# Antibody variants against a DUF2249 domain-containing protein

The target is a DUF2249 domain-containing protein from Pseudomonadota: MTERIIDARWLAPPEPMELTLAALEVLEPGGRLRLLIHREPHMLFSILEEWGYAYLTHANDDGSYDILIWHQGHPAPGSDQTLP

The starting antibody Fv, numbered sequentially along each chain, is: VH: QVQLVQSGAEVKKPGSSVKVSCKASGGTSSRLLIHWVRQAPGQGLEYLGYIIMNWNVANYNEKFKGRVTITADKSTSTAYMELSSLRSEDTAVYYCARTVTDDSLKRSIYWGQGTMVTVSS VL: DVVMTQSPLSLPVTLGQPASISCRSSQSLLNSFGINFLYWFQQRPGQSPRRLIYKASNRDSGVPDRFSGSGSGTDFTLKISRVEAEDVGVYYCMQASENINTFGQGTKLEIK

Computed backbone of the complex, before any changes:
């Protein structure tokens, strides 16, 4: 199972979303994308849901977010549903 | 190399609409993020909104909500900005700008030549 | 909306002398990763804008080293150490911390 990381914490909106959508176009069915971003990307979440992606968010202590994204219908990372 | 070519100047009456085109060419990136900015004569710059042409994802300055529409034709790499219910204060030069991010995450910005829109009765 | 306020709005400067332009934002432009989303643009008469400074203090390619940016949070400064004739134009700060960018009013730099 492959995981790709996009570190967008120093990018201004909407470039984190642009990079994320580009990566998702080539994401393998069992693959995962991890997005590191400096604010919660509400607009992106709506797009992910519409396009058939699932996601899990984690708010870091420094105020940034770690967002894991995968194809809807595949098992969630860490099936126990516990975030770090 | 990277070029943005805008449509020509327009003269419009109050209450009508204008649609300005911005054709992007050149560069190595297939991603097309286009910003729209205007400048009234003798005034500063004012941001209108953006479009990510690849996925037709647009967002707008709330000041213009309901009057501005930004669309794209990906097959021709052309973005459009339409402003409706024109008023005399909409007289301005309208610019498009493209932000390009390379593989090292360095961002560059390229501007169109501007399109003068004159609203007069 | 993030309001950007520049001062002065008009800046007559003697050739070879320094110039300083202030920009203040209505809310902090500093993110949790230490990046200030503040940009400086130059617009020469009759031309499209040109980016000078990105992320508060970084000069863009081809920008002379007499231009420098500083500041953090809500208060930012563009300095020109020795003004040259080609520096005539209007200077804008811009925030990109939100999805919708906003510009300051502009500072018109002229040679007196």

All structures and binding effects described here come from computation, not from measurement.

1. Problem: Is the variant with heavy L33R and light F37N predicted to be a stronger or weaker binder than the starting design, our first reference? Solution: Far weaker, so the reference stays. In the reference, heavy L33 rests against target P14 and E18, while light F37 lies among target W10, L11, A12 and H38. The variant cannot be placed reliably on the target, so there are no new contacts to examine, and this pair alone cannot tell us which mutation is responsible.

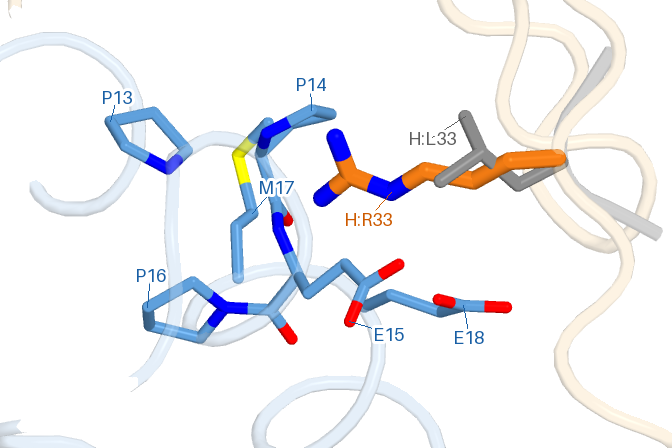
Heavy L33R, overlaid on the earlier pose near target P14, E15 and E18, with the old side chain gray, the new one orange and target residues blue. The close-ups each come from a single predicted structure, whose polar contacts are dashed; the text follows the consensus of the predictions, so the two can differ.

2. Problem: Determine whether predicted binding rises after heavy W55R and light N99M. Solution: No, it falls steeply, and no dependable complex emerges. Heavy W55 normally covers target E18, L21, A22, E25 and W51 and hydrogen-bonds to E25, whereas light N99 only grazes target P13 and P14. Replacing a broad ring with a charged, flexible chain on this partly hydrophobic patch seems the likelier cause, though neither mutation is tested alone.

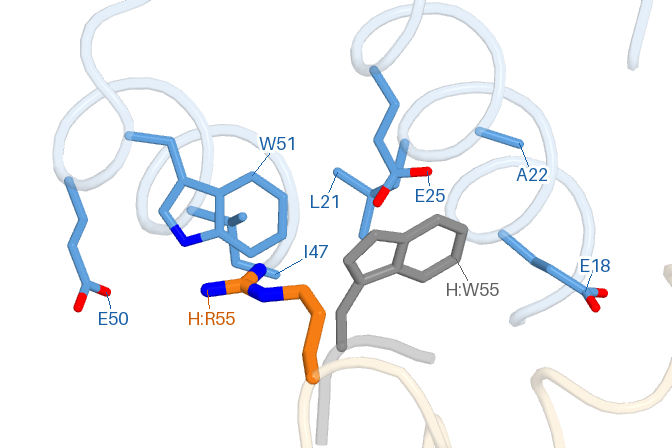
Heavy W55R, overlaid on the earlier pose beside target L21, A22, E25 and W51.

3. Problem: How are light S97N and light N99S expected to affect recognition of the target? Solution: Predicted recognition improves, and this variant becomes the reference. Light 97 keeps its hydrogen bond to target R39, made through the antibody backbone. The smaller light S99 settles against target P13, which asparagine only brushed, while heavy R107 loses its packing against target E15. A closer fit of CDR-L3 may explain the gain, but the credit belongs to the pair.

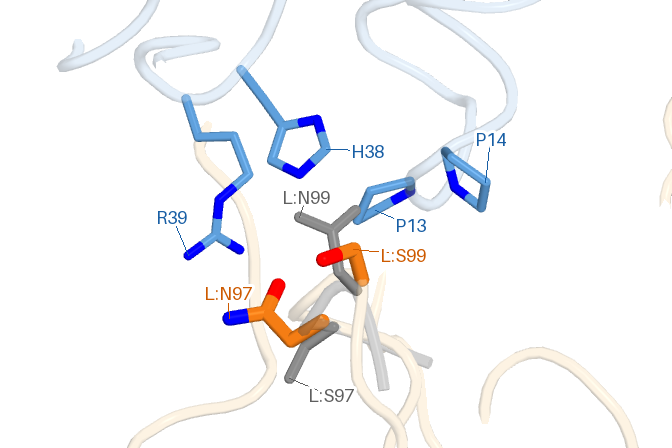
Light S97N and N99S with target P13, P14, H38 and R39.

4. Problem: Were the binder to carry light F37V, how would it fare against the target? Solution: It is predicted to fare far worse than the reference, with no trustworthy placement on the target. Phenylalanine at this CDR-L1 position touches target W10, L11, A12 and H38. Valine is also hydrophobic, but it is short and branched, so the site probably needs the reach and flat face of the ring. Losing that ring could also account for variant 1.

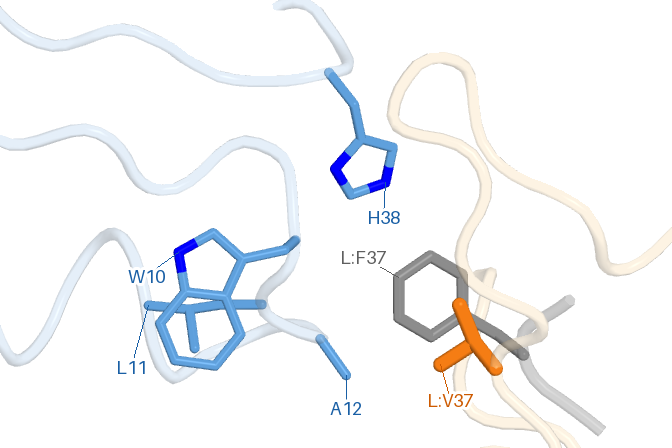
Light F37V with target W10, L11, A12 and H38.

5. Problem: Is modelled binding impaired by heavy N59I and heavy L105T? Solution: Yes, it is impaired, and both are dropped. Heavy I59 lies against target M43 as asparagine did, but heavy T105 in CDR-H3 gives up leucine's contact with target W10. Among other shifts, light K55 loses its hydrogen bond to the target W10 backbone, and light N97 bonds to target H38 instead of R39. The shorter, more polar threonine may loosen the fit around target W10, although its effect is not isolated.

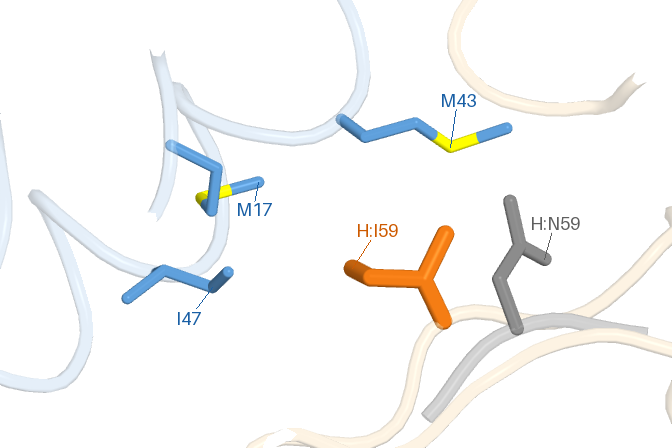
Heavy N59I with target M17, M43 and I47.

6. Problem: With light F33I, would the binder be expected to hold the target more firmly? Solution: Yes, more firmly in the prediction, making this the new reference. Isoleucine in CDR-L1 meets target R9 and W10, just as phenylalanine did. Elsewhere, heavy V57 gains contact with target M43 and heavy I52 leaves target P14. This mutation stands alone and earns the credit. A compact hydrophobic side chain may fit more comfortably here, but the contacts do not show why.

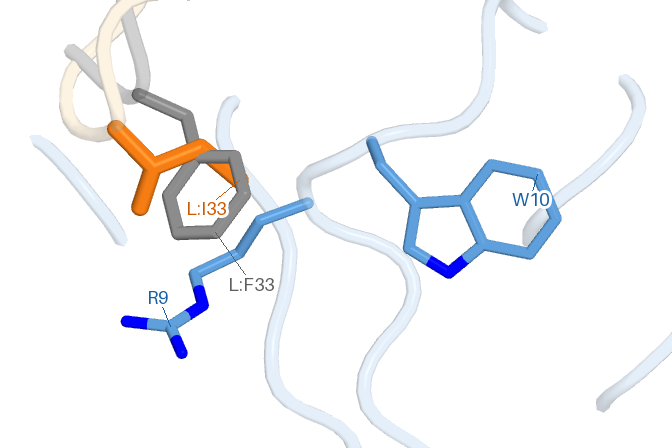
Light F33I with target R9 and W10.

7. Problem: Is the variant with heavy A58V and light S32N computed to bind more strongly or more weakly than the reference? Solution: Neither, it is about on par, and the reference stays. Heavy 58 remains at the fringe of target M43, and light 32 still leans on target D62. Neighbouring heavy V57 loses its contact with target M43. Both mutations preserve the character of the side chain, one nonpolar and one polar, which may be why they are tolerated.

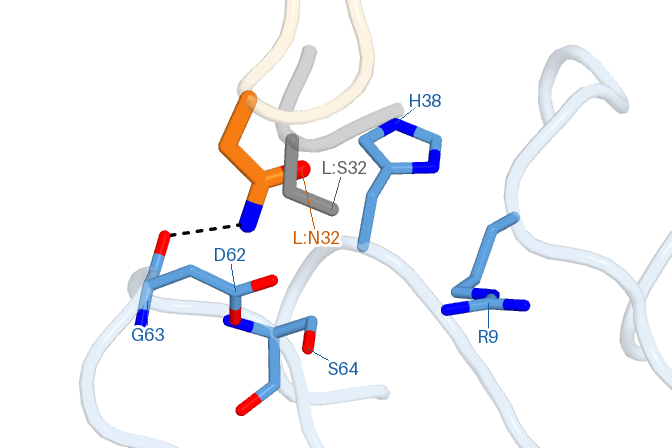
Light S32N with target R9, H38, D62 and S64.

8. Problem: Determine whether predicted binding rises after heavy R31A and heavy R107T. Solution: No, it stays about flat, and the pair is not kept. The arginines form salt bridges to target E18 and E15, respectively. In their place, heavy A31 sits against target E18 and A22, and heavy T107 touches and hydrogen-bonds to target E15. Light S99 also reaches target P14. Salt bridges compete with water, so these closer contacts may be enough to offset their loss.

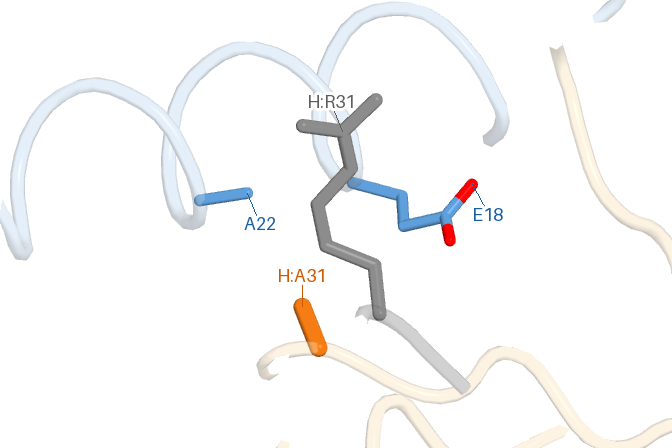
Heavy R31A near target E18 and A22, with the old binder overlaid on the new pose.

9. Problem: What effect are heavy L33H and heavy V57L predicted to have on recognition? Solution: Recognition looks essentially the same, so the reference is unchanged. Heavy L33 touches only target P14 in the reference; histidine adds target E15 and E18, with a hydrogen bond to the latter. Heavy L57 keeps valine's partners, target M43 and I47. Among the surrounding changes, heavy R31 loses its salt bridge to target E18 and heavy N59 leaves target M43, so gains and losses may cancel.

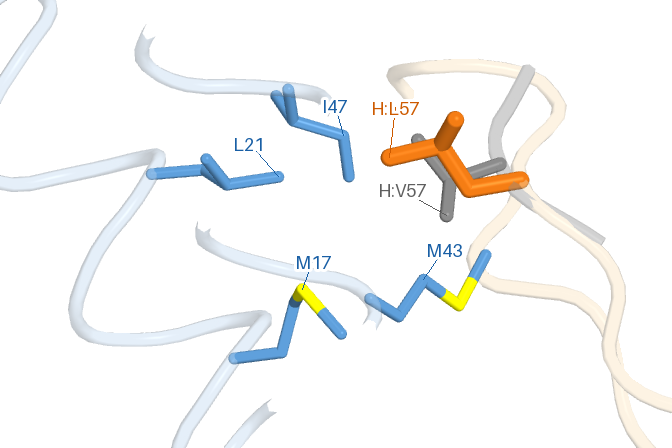
Heavy V57L with target M17, L21, M43 and I47.

10. Problem: Were the binder to carry heavy L33K and light S32T, how would it compare with the reference? Solution: It is predicted to do worse and is set aside. Heavy K33 retains the contact with target P14 and adds a salt bridge to target E18, while light T32 stays against target D62. These contacts do not explain the decline. Stripping water from lysine or accommodating threonine's branch could carry a cost, but the two cannot be separated here.

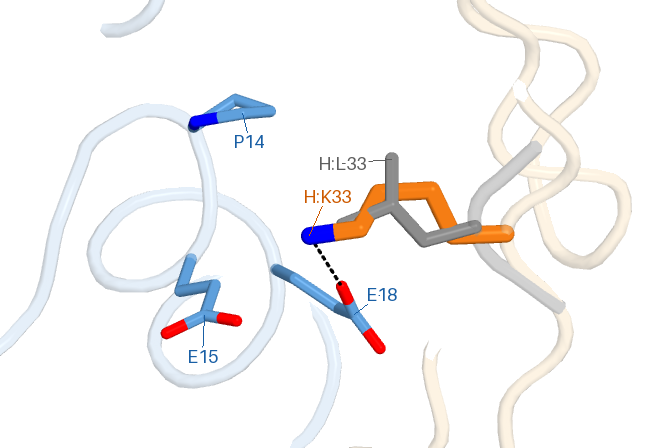
Heavy L33K with target P14, E15 and E18.

11. Problem: Is computed binding impaired by heavy Y50E and light A96G? Solution: Yes, severely, and the variant finds no convincing position on the target. In the reference, heavy Y50 of CDR-H2 lies against target P14, while light A96 merely skims target A12 and P13. Aromatic rings pair well with proline, and a charged glutamate is probably a poor substitute. Glycine could also make CDR-L3 more flexible.

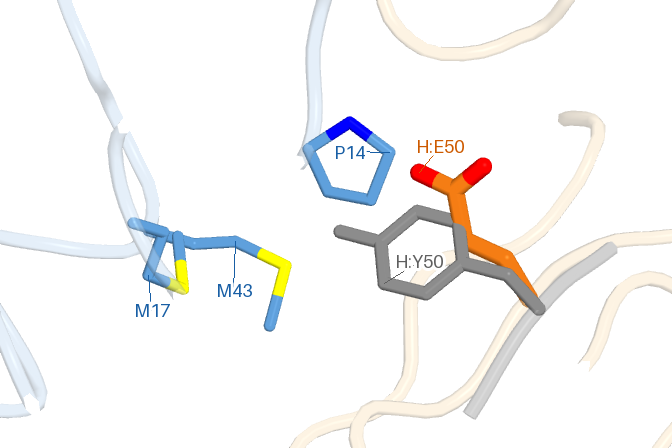
Heavy Y50E with target P14, M17 and M43.

12. Problem: Given heavy R107T and light S99E, would the modelled binder grip the target more firmly? Solution: Yes, the predicted grip is firmer, and this variant becomes the reference. Heavy T107 exchanges a salt bridge with target E15 for a hydrogen bond and packing. Light E99 rests on target P13, which serine only brushes in the outgoing reference. Heavy L33 gains contact with target E18 and heavy I52 with target M17, while target E18 loses its salt bridge to heavy R31 and its contact with heavy W55. Heavy R107T also appears in the neutral variant 8, which hints that light S99E matters, but heavy R31A clouds that comparison.

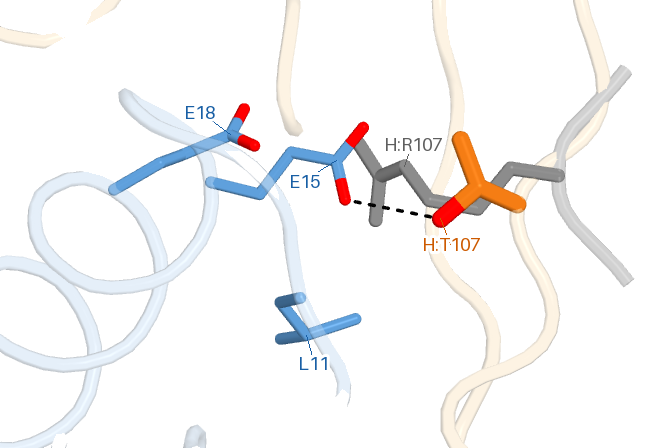
Heavy R107T with target L11, E15 and E18.

13. Problem: Is the variant with heavy Y50E and light N97L predicted to be a stronger or weaker binder than the reference? Solution: Far weaker. Heavy E50 still touches target P14, but light L97 loses the backbone hydrogen bond to target R39 and hardly meets the target. New polar contacts, from heavy R31 to target E18 and heavy T101 to target E15, do not rescue it. Both variants containing heavy Y50E fare very badly, which casts suspicion on the glutamate, though each has a second mutation.

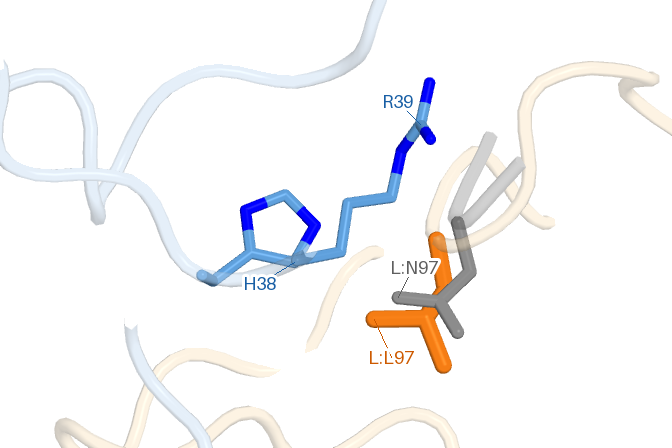
Light N97L with target H38 and R39.

14. Problem: Determine whether modelled binding rises after heavy L33R and light N31E. Solution: No, it stays roughly level, and the reference is retained. Heavy R33 keeps leucine's contacts and forms salt bridges with target E15 and E18, while heavy T107 lets go of target E15. Light E31 remains against target H38 and trades a hydrogen bond to the target R9 backbone for a salt bridge with target R39. The new charge pairs may simply replace what is lost. Since heavy L33R is tolerated here, light F37N looks the likelier culprit in variant 1.

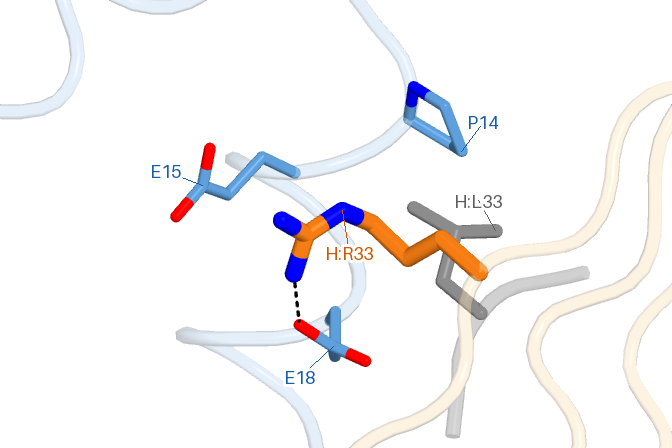
Heavy L33R with target P14, E15 and E18.

15. Problem: How is recognition expected to respond to heavy R31F and heavy Y50F? Solution: Predicted recognition suffers, and neither is kept. Heavy F31 maintains the contact with target E18 and adds target A22, heavy F50 stays on target P14, and heavy W55 regains target E18. Nothing in these contacts accounts for the loss. The missing tyrosine hydroxyl could matter, as could swapping a positive charge for a bulky nonpolar ring beside a glutamate.

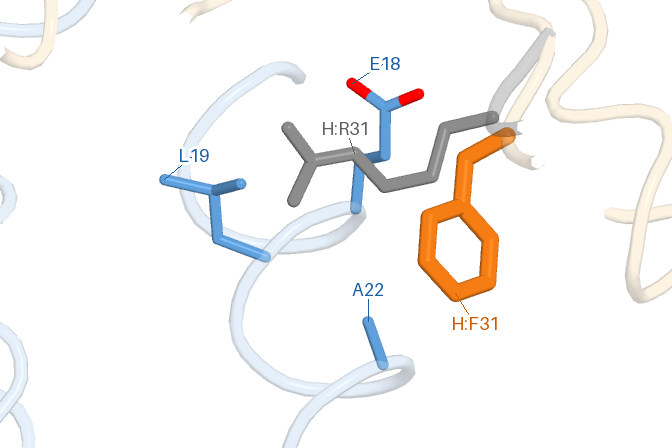
Heavy R31F with target E18, L19 and A22.

16. Problem: Were the binder to carry heavy W55Y, how would it fare against the target? Solution: It is expected to be on par with the reference, which stays. Tyrosine covers target L21, A22, E25 and W51 as tryptophan does, and adds a hydrogen bond to E25. Meanwhile, packing is lost between heavy L33 and target E18, and between heavy T107 and target E15. This helical patch appears to accept either large aromatic side chain.

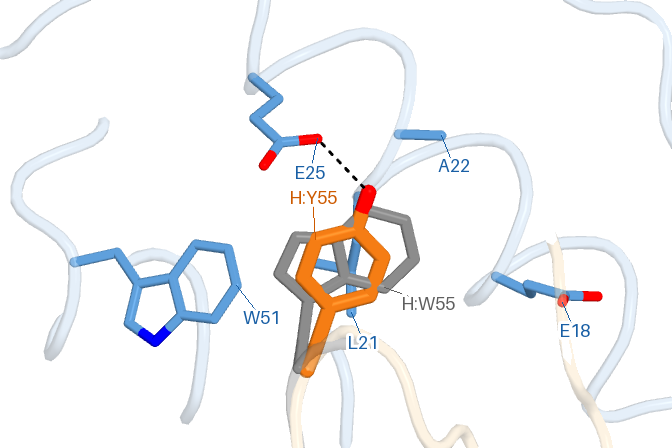
Heavy W55Y with target E18, L21, A22, E25 and W51.

The best design overall is variant 12, which is predicted to bind far better than the start. It carries heavy R107T and light F33I, S97N and N99E, the last by way of serine.

Its sequence is: VH: QVQLVQSGAEVKKPGSSVKVSCKASGGTSSRLLIHWVRQAPGQGLEYLGYIIMNWNVANYNEKFKGRVTITADKSTSTAYMELSSLRSEDTAVYYCARTVTDDSLKTSIYWGQGTMVTVSS VL: DVVMTQSPLSLPVTLGQPASISCRSSQSLLNSIGINFLYWFQQRPGQSPRRLIYKASNRDSGVPDRFSGSGSGTDFTLKISRVEAEDVGVYYCMQANEEINTFGQGTKLEIK

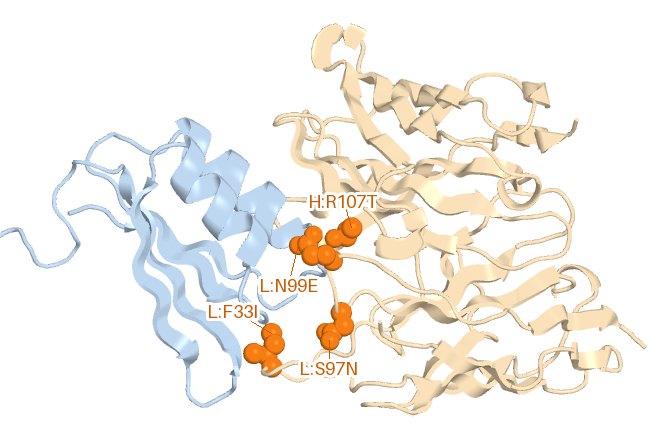
The final complex, with the target pale blue, the binder pale orange and the side chains that differ from the start as orange spheres.

What, then, does this target want from a binder? The predictions favor aromatic side chains at light 37, against target W10, L11, A12 and H38, at heavy 50, against target P14, and at heavy 55, against target L21, A22, E25 and W51. Phenylalanine suits the first, tyrosine the second, and tryptophan or tyrosine the third. At light 33, beside target R9 and W10, they prefer isoleucine to phenylalanine.

Around these, the predictions favor light N97 with its backbone bond to target R39, light E99 on target P13, and heavy T107 at target E15, although each arrives as half of a pair. Keeping leucine at heavy 33 and heavy 105 is the safer choice, though histidine and arginine are tolerated at heavy 33 in some combinations.

The predictions argue most directly against shrinking light F37 and, from paired mutations, against replacing heavy Y50 or W55 with a charged residue. Variants that add salt bridges to target E15, E18 or R39 bring no predicted gain, so well-fitted packing appears to count for more here than extra charge pairs.